# Shaping a minibinder against a Ferrimonas cysteine hydrolase

The target is a cysteine hydrolase from Ferrimonas: MQALMIIDMQNDFVDRQGKARVTQAEHTVTAIRQLLQYWRDQHWPIIHVVRSHSADGSDSERFRRHAPVCVEGSWGAQPFPLLEPIDNEKVIIKRRFSAFFETDLNQWLNEDKIDHIVVTGTQLPNCIRGTVADALYRDLRVTVVTDACSANSSVIAEANLFDMESMGAQLAHSNNLVDTESVAKRATSPMVQ

The starting minibinder has 63 residues: MKEIKKKLKKILDKAFEEFLEIRDDFEDSPDSKNPEIDKIFDEIKKIFLKAMKIYDEIFVNKQ

Here is the predicted structure of the unmutated complex.
Amino acid sequence: MQALMIIDMQNDFVDRQGKARVTQAEHTVTAIRQLLQYWRDQHWPIIHVVRSHSADGSDSERFRRHAPVCVEGSWGAQPFPLLEPIDNEKVIIKRRFSAFFETDLNQWLNEDKIDHIVVTGTQLPNCIRGTVADALYRDLRVTVVTDACSANSSVIAEANLFDMESMGAQLAHSNNLVDTESVAKRATSPMVQ
Amino acid sequence: MKEIKKKLKKILDKAFEEFLEIRDDFEDSPDSKNPEIDKIFDEIKKIFLKAMKIYDEIFVNKQ
Repeated sequence: MQALMIIDMQNDFVDRQGKARVTQAEHTVTAIRQLLQYWRDQHWPIIHVVRSHSADGSDSERFRRHAPVCVEGSWGAQPFPLLEPIDNEKVIIKRRFSAFFETDLNQWLNEDKIDHIVVTGTQLPNCIRGTVADALYRDLRVTVVTDACSANSSVIAEANLFDMESMGAQLAHSNNLVDTESVAKRATSPMVQ
Repeated sequence: MKEIKKKLKKILDKAFEEFLEIRDDFEDSPDSKNPEIDKIFDEIKKIFLKAMKIYDEIFVNKQ
């Protein structure tokens, strides 16, 4: 069973007024919205991965302790508009790059018999890379959605996508995931018409 | 109606994407220091996000 994973699409990372804005993150919103609507229509699992930190920095990474991001209760911690979780969608709260690190994510995936994650969000070189690596260590199938993941530049994005593919992740474009017939064709071979 | 819904979503998404490109060009300009001009882009973004949310409420979240 395949779950859609939306990583760190919060105002601090996505909005241009965010404390840790990722330059390309806003440009992924329409692709993520399309996937989110499709997964909801299919009643497939959806996982929102969010950062939440105390204002005093006590649970932040060493390099962020003096300037925490996604402070609990702040506008910066809120999901970017159009991407808000709804009832029956999973919310994983993390305090480090990987969504698996000190969270219940692995347990939840096993309980729901999820063996494939479809990864969207930000940022390719850190939160996405760490999560993808941990998922691959657990023998999960991983698809990284190229137009629904972002970095601070195309050069950074391309390098990280190349590396994650060489580690065993599959790459896909959002348009090829929102049609059951298109998904089946990609699993066997591309169709040329 | 199905055809109209599809075309409207496509126009909204395309217009939002084009708006973001224009705003990125503005951010690289000297005018980005003018708070009145900067405010125009913030307000237009709010209008797009609101319109897209209304579209979803009417056409996606209803059976």

The binder lays two helices across a target helix bearing E26, H27, T30, R33 and Q37. Nearby target loops add the positively charged R16 and R21, and a hydrophobic patch of F80, P81 and L82 beside E84. All structures and outcomes here are predictions, with no experimental measurements behind them.

Each step makes substitutions in the working design, the best binder so far, and is compared with it.

## Along the target's central helix

What happens with D13→E, L20→I and Y55→M? Binder D13 touches target T30 and forms a salt bridge with R33, L20 rests against target E26 and H27, and Y55 grazes target R33.

The variant scores far below the starting design. E13 and I20 keep the same partners, but M55 has no steady contact and binder V60 leaves target Q37. These modest changes do not explain so large a drop.

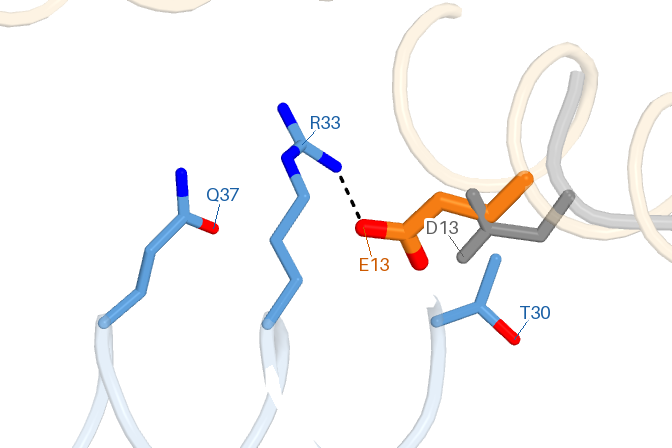
D13→E, with the old side chain in gray, the new one in orange and target T30, R33 and Q37 in blue. The close-ups each come from a single predicted structure, whose polar contacts are dashed; some don't hold up in repeat predictions, and the text doesn't count them.

How does D24→F fare, replacing an aspartate that hydrogen-bonds to target H27?

It is predicted to weaken binding. The phenylalanine only brushes target T23 and H27, so it probably gives up the hydrogen bond for very little packing.

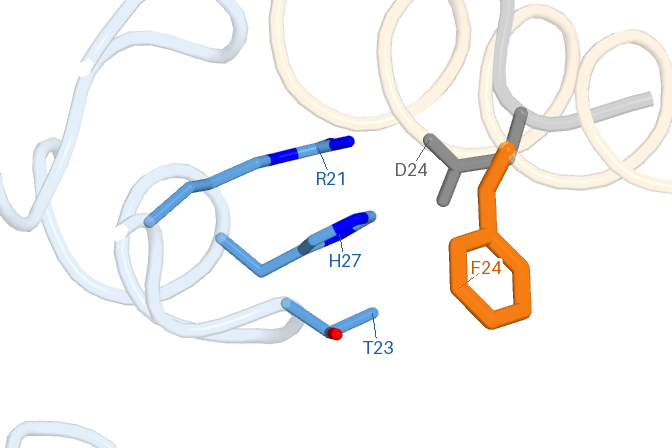
D24→F beside target R21, T23 and H27.

What about D13→M, E27→R and D38→Y together? All replace acids in salt bridges: D13 with target R33, E27 with target R16 and R21, and D38 with target R16.

This scores far below the working design. M13 lies against target T30 and Q34, and Y38 against target R16, but the bridges are gone and R27 puts a positive charge near target R21. Stripping acids from a surface that faces arginines is a likely cause.

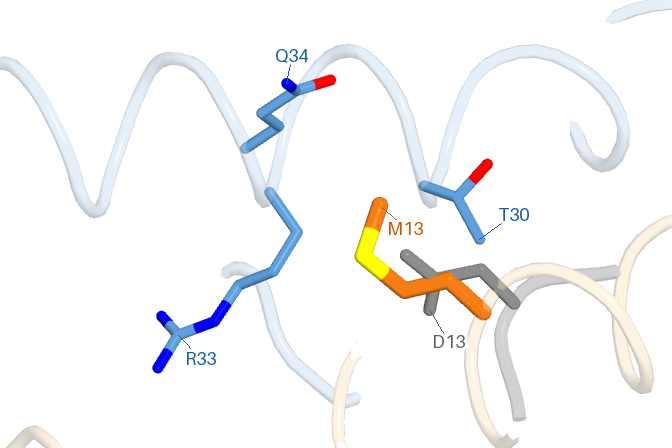
D13→M with target T30, R33 and Q34.

Do E17→D and N61→L make a difference? Binder E17 touches and hydrogen-bonds to target T30, while N61, in the tail after the second helix, has no steady partner.

The pair scores above the starting design and becomes the working design. The shorter D17 preserves the contacts with target T30, and L61 settles against target R40. Leucine can pack along an arginine's hydrocarbon stem, which may help, though neither substitution is tested alone.

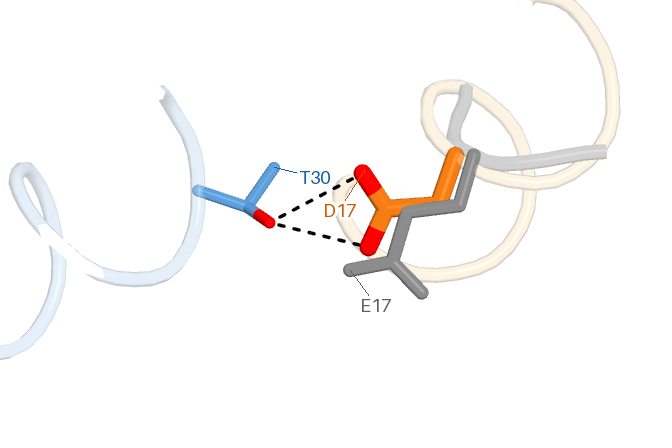
E17→D next to target T30.

What does F16→H do, given that the phenylalanine only skims target E26, V29 and T30?

It is predicted to weaken binding greatly. H16 retains just a light touch on target T30. The contacts say little about why the loss is so large, but a hydrophobic ring may fill space between the helices that a smaller, polar ring cannot.

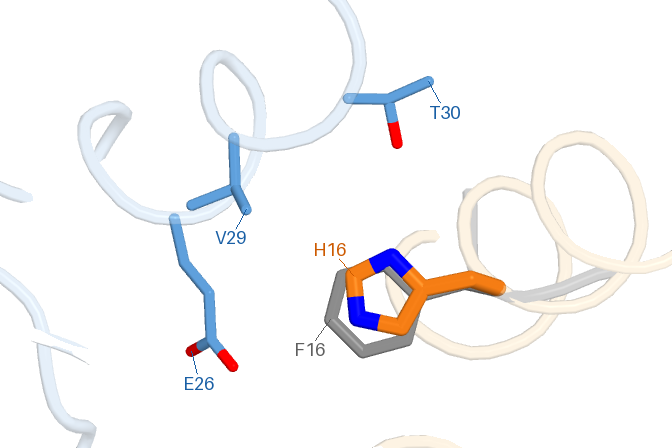
F16→H facing target E26, V29 and T30.

How do D13→T and V60→Y combine? Binder D13 meets target T30 and R33, and V60 sits against target Q37.

The result scores about level with the working design and is not kept. T13 still touches target T30 and hydrogen-bonds to R33. Y60 spreads over target Q37, R40 and D41, hydrogen-bonding to D41 and the Q37 backbone. Meanwhile binder M52 loses target R33 and binder L61 loses target R40, so gains and losses may cancel.

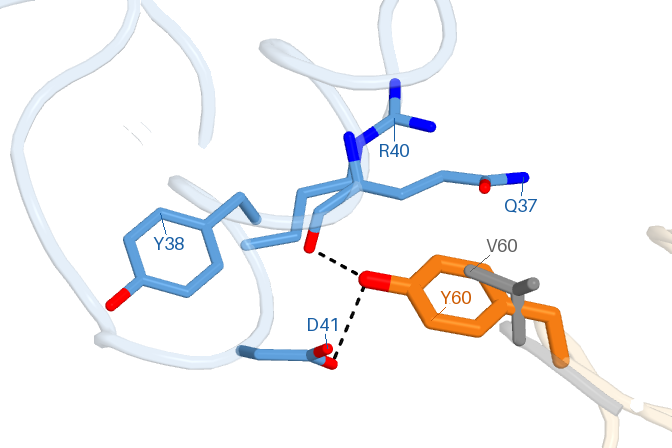
V60→Y among target Q37, Y38, R40 and D41.

What follows from L20→F and E21→N, where the leucine lies against target E26 and H27 and the glutamate grazes H27?

The variant scores far below the working design. Both new residues keep their predecessors' contacts, leaving the result unexplained. One possibility is that the rigid ring fits this spot less well than leucine.

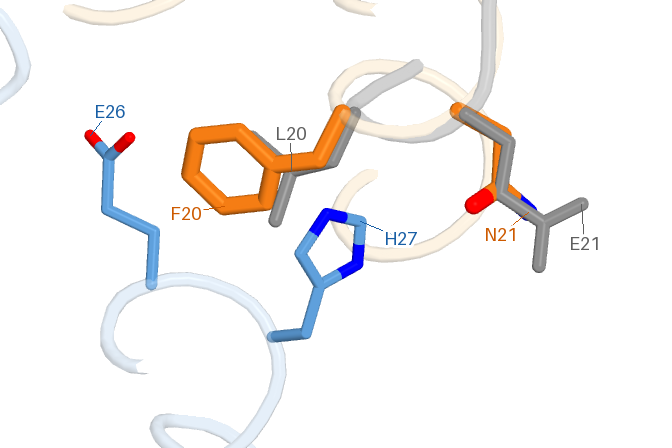
L20→F and E21→N beside target E26 and H27.

## Around target R33 and H27

What is the effect of M52→Y, at a methionine nestled against target R33 and L82?

Binding is predicted to weaken. Y52 touches the same residues, but the salt bridges from binder D13 to target R33 and binder K53 to target E84 disappear. The bulkier ring may shift the interface, at a cost that new links from binder K9 to target Q34 and binder D24 to target R21 do not repay.

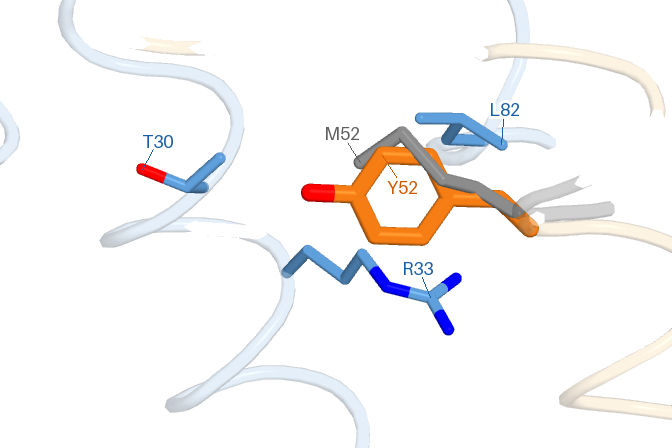
M52→Y with target T30, R33 and L82.

How about K9→R with D13→N? Binder K9 touches target Q37 and sits near the like-charged R33, while D13 bridges to that arginine and touches target T30.

This pair scores below the working design. R9 only brushes target Q37, and N13 stays on target T30 but exchanges the salt bridge for a hydrogen bond. Losing an acid while keeping a positive charge at position 9 may be unfavorable, despite a new bridge from binder K6 to target E181.

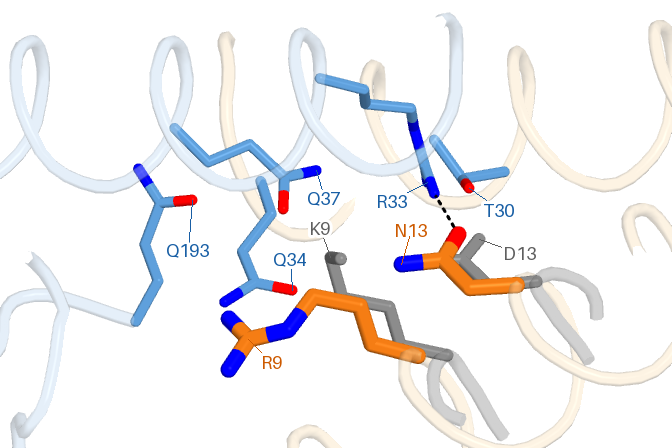
D13→N and K9→R near target T30, R33, Q34 and Q37.

What comes of E21→Y, D24→Y and D56→R? Binder E21 grazes target H27, D24 hydrogen-bonds to it, and D56 forms a salt bridge with target R33.

The combination scores far below the working design. The model cannot place this binder reliably, so its contacts are unknown. Reversing the charge opposite target R33 is a plausible contributor, although the tyrosines may share the blame.

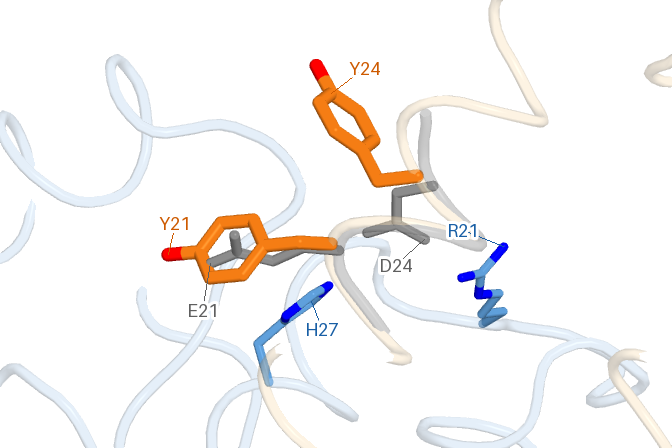
D24→Y and E21→Y, laid onto the earlier design's pose, near target R21 and H27.

And what if D56→H alone replaces that salt-bridge partner of target R33?

A large weakening of binding is predicted. H56 merely skims target Q37, while binder K53 loses target E84 and binder L61 loses target R40. The aspartate seems to anchor this end of the second helix in a way that a mostly neutral histidine cannot.

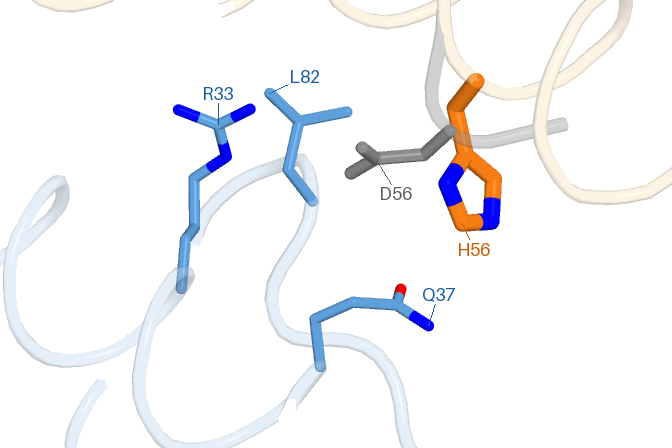
D56→H beside target R33, Q37 and L82.

## Where the target's loops meet its helix

How does K45→H turn out, when the lysine forms salt bridges with target D15 and E26?

It is predicted to strengthen binding and joins the working design. H45 rests against target E26 and hydrogen-bonds to it, and binder F16 now makes firmer contact with that glutamate too. A compact, mostly neutral ring may fit better than a flexible, charged lysine, especially with target R16 nearby.

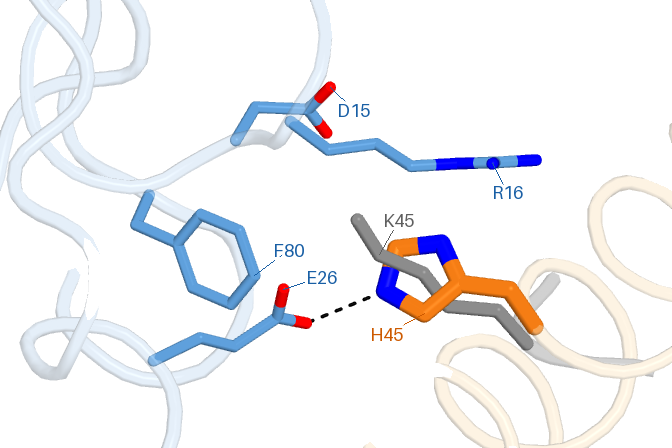
K45→H among target D15, R16, E26 and F80.

What do D13→F and F41→T bring? Binder D13 contacts target T30 and R33, and F41 lightly touches target R16.

Together they score far below the working design. F13 lies against target T30 and R33 without a salt bridge, T41 still only grazes target R16, and binder M52 loses target R33. The new ring may crowd that arginine, or removing F41 may loosen the binder's own core.

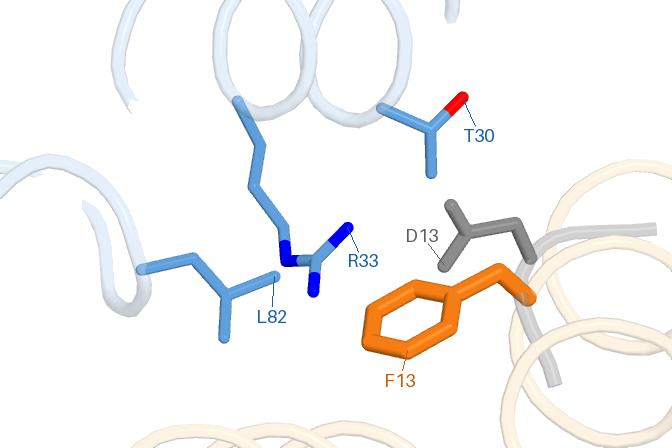
D13→F with target T30, R33 and L82.

Where do E27→Q, F41→M and L49→M lead? Binder E27 bridges to target R16 and R21, F41 brushes target R16, and L49 covers target F80, P81 and L82.

The set is predicted to weaken binding. M49 covers the same patch, but Q27 hardly reaches target R16, M41 has no steady contact, and binder H45 sits less snugly on target E26. The lost salt bridges are a likely factor, though their effect is not isolated.

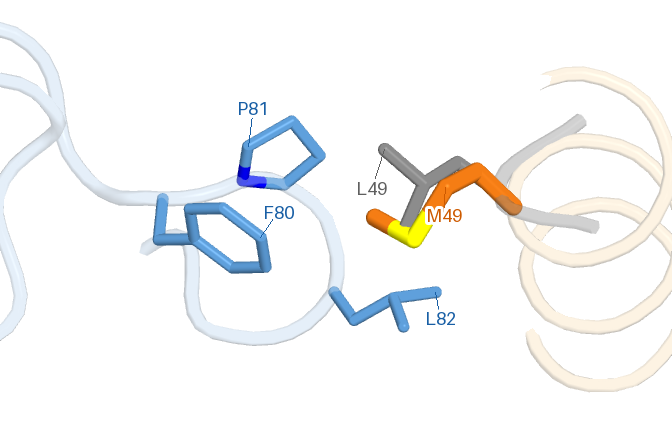
L49→M over target F80, P81 and L82.

## The target helix from E26 to Q37

What happens when L20→Y and E21→I replace the leucine against target E26 and H27 and the glutamate skimming H27?

The variant scores below the working design. Y20 keeps only target E26, and I21 grazes target H27. Binder H45 and F16 both lose their hold on target E26, with F16 turning to target V29 and T30. This suggests that the larger residue disturbs its neighbors.

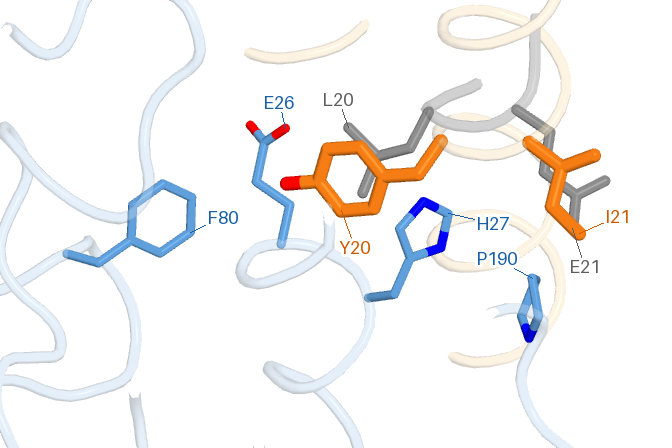
L20→Y and E21→I with target E26, H27, F80 and P190.

How do K9→N, D13→S and K62→R fare? Binder K9 lies near the positive target R33, D13 bridges to it and touches target T30, and K62 has no steady contact.

This combination scores above the working design and is carried forward. N9 hydrogen-bonds to target R33 and Q37, S13 touches target T30 and hydrogen-bonds to R33, and R62 remains unengaged. Binder F16 also gains contact with target T30, and binder D56 a hydrogen bond to target Q37. Removing the lysine's repulsion may make the acid at position 13 dispensable, but the credit belongs to the set.

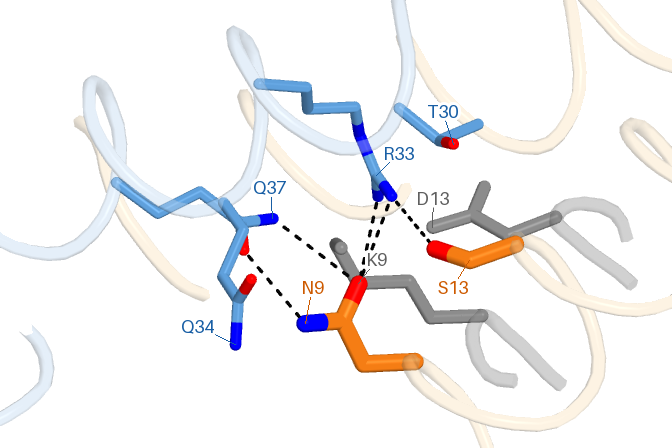
K9→N and D13→S facing target T30, R33, Q34 and Q37.

What does D56→K do, where the aspartate bridges to target R33 and hydrogen-bonds to Q37?

It scores far below the working design. K56 finds a salt bridge with target E84 instead, while binder N9 loses target Q37 and binder L61 leaves target R40 and I86. As with histidine, removing the acid appears to unseat this end of the binder.

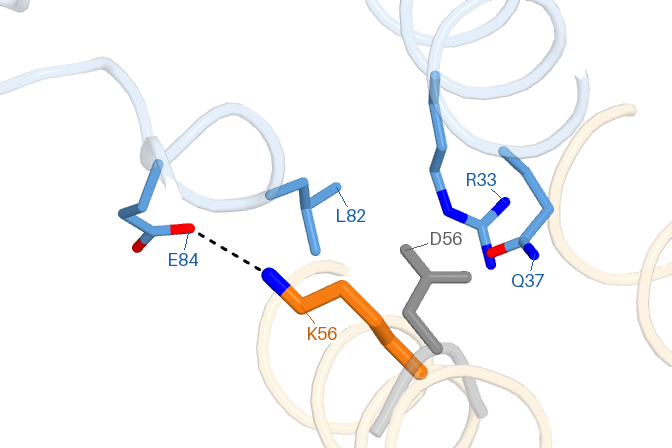
D56→K near target R33, Q37, L82 and E84.

## The whole interface

The best design carries K9→N, D13→S, E17→D, K45→H, N61→L and K62→R. It scores far above the start, and its interface is predicted with confidence.

Its sequence is: MKEIKKKLNKILSKAFDEFLEIRDDFEDSPDSKNPEIDKIFDEIHKIFLKAMKIYDEIFVLRQ

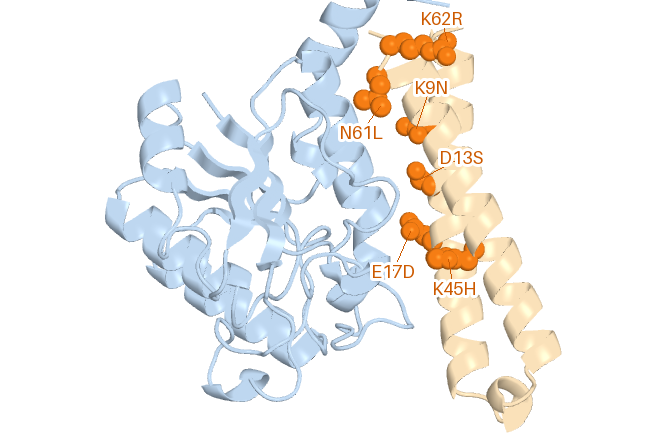
The final complex, with the target in pale blue, the binder in pale orange and the side chains that differ from the start as orange spheres.

The predictions favor acids facing the target's arginines. The clearest case is binder D56 opposite target R33, where histidine and lysine both cost heavily. Binder E27, D38 and D42 pair with the target's R16 and R21 loop, though E27 and D38 are changed only in combinations and D42 is untested. Binder D24, hydrogen-bonded to target H27, is preferred over phenylalanine.

Elsewhere, compact polar side chains can serve in place of salt bridges. The models favor histidine over lysine at binder position 45, against target E26, and the best design lines the target's T30, R33 and Q37 with N9, S13 and D17. Every variant with glutamate, methionine or phenylalanine at position 13 scores far lower, although each carries other substitutions.

Hydrophobic contact comes from binder F16 and L20 on the target helix, L49 and M52 around target L82, and V60 and L61 near target Q37 and R40. The predictions favor keeping these nonpolar and close to their present shapes. They argue against histidine at position 16, tyrosine at 52 and, on evidence from combinations only, replacing the leucine at 20.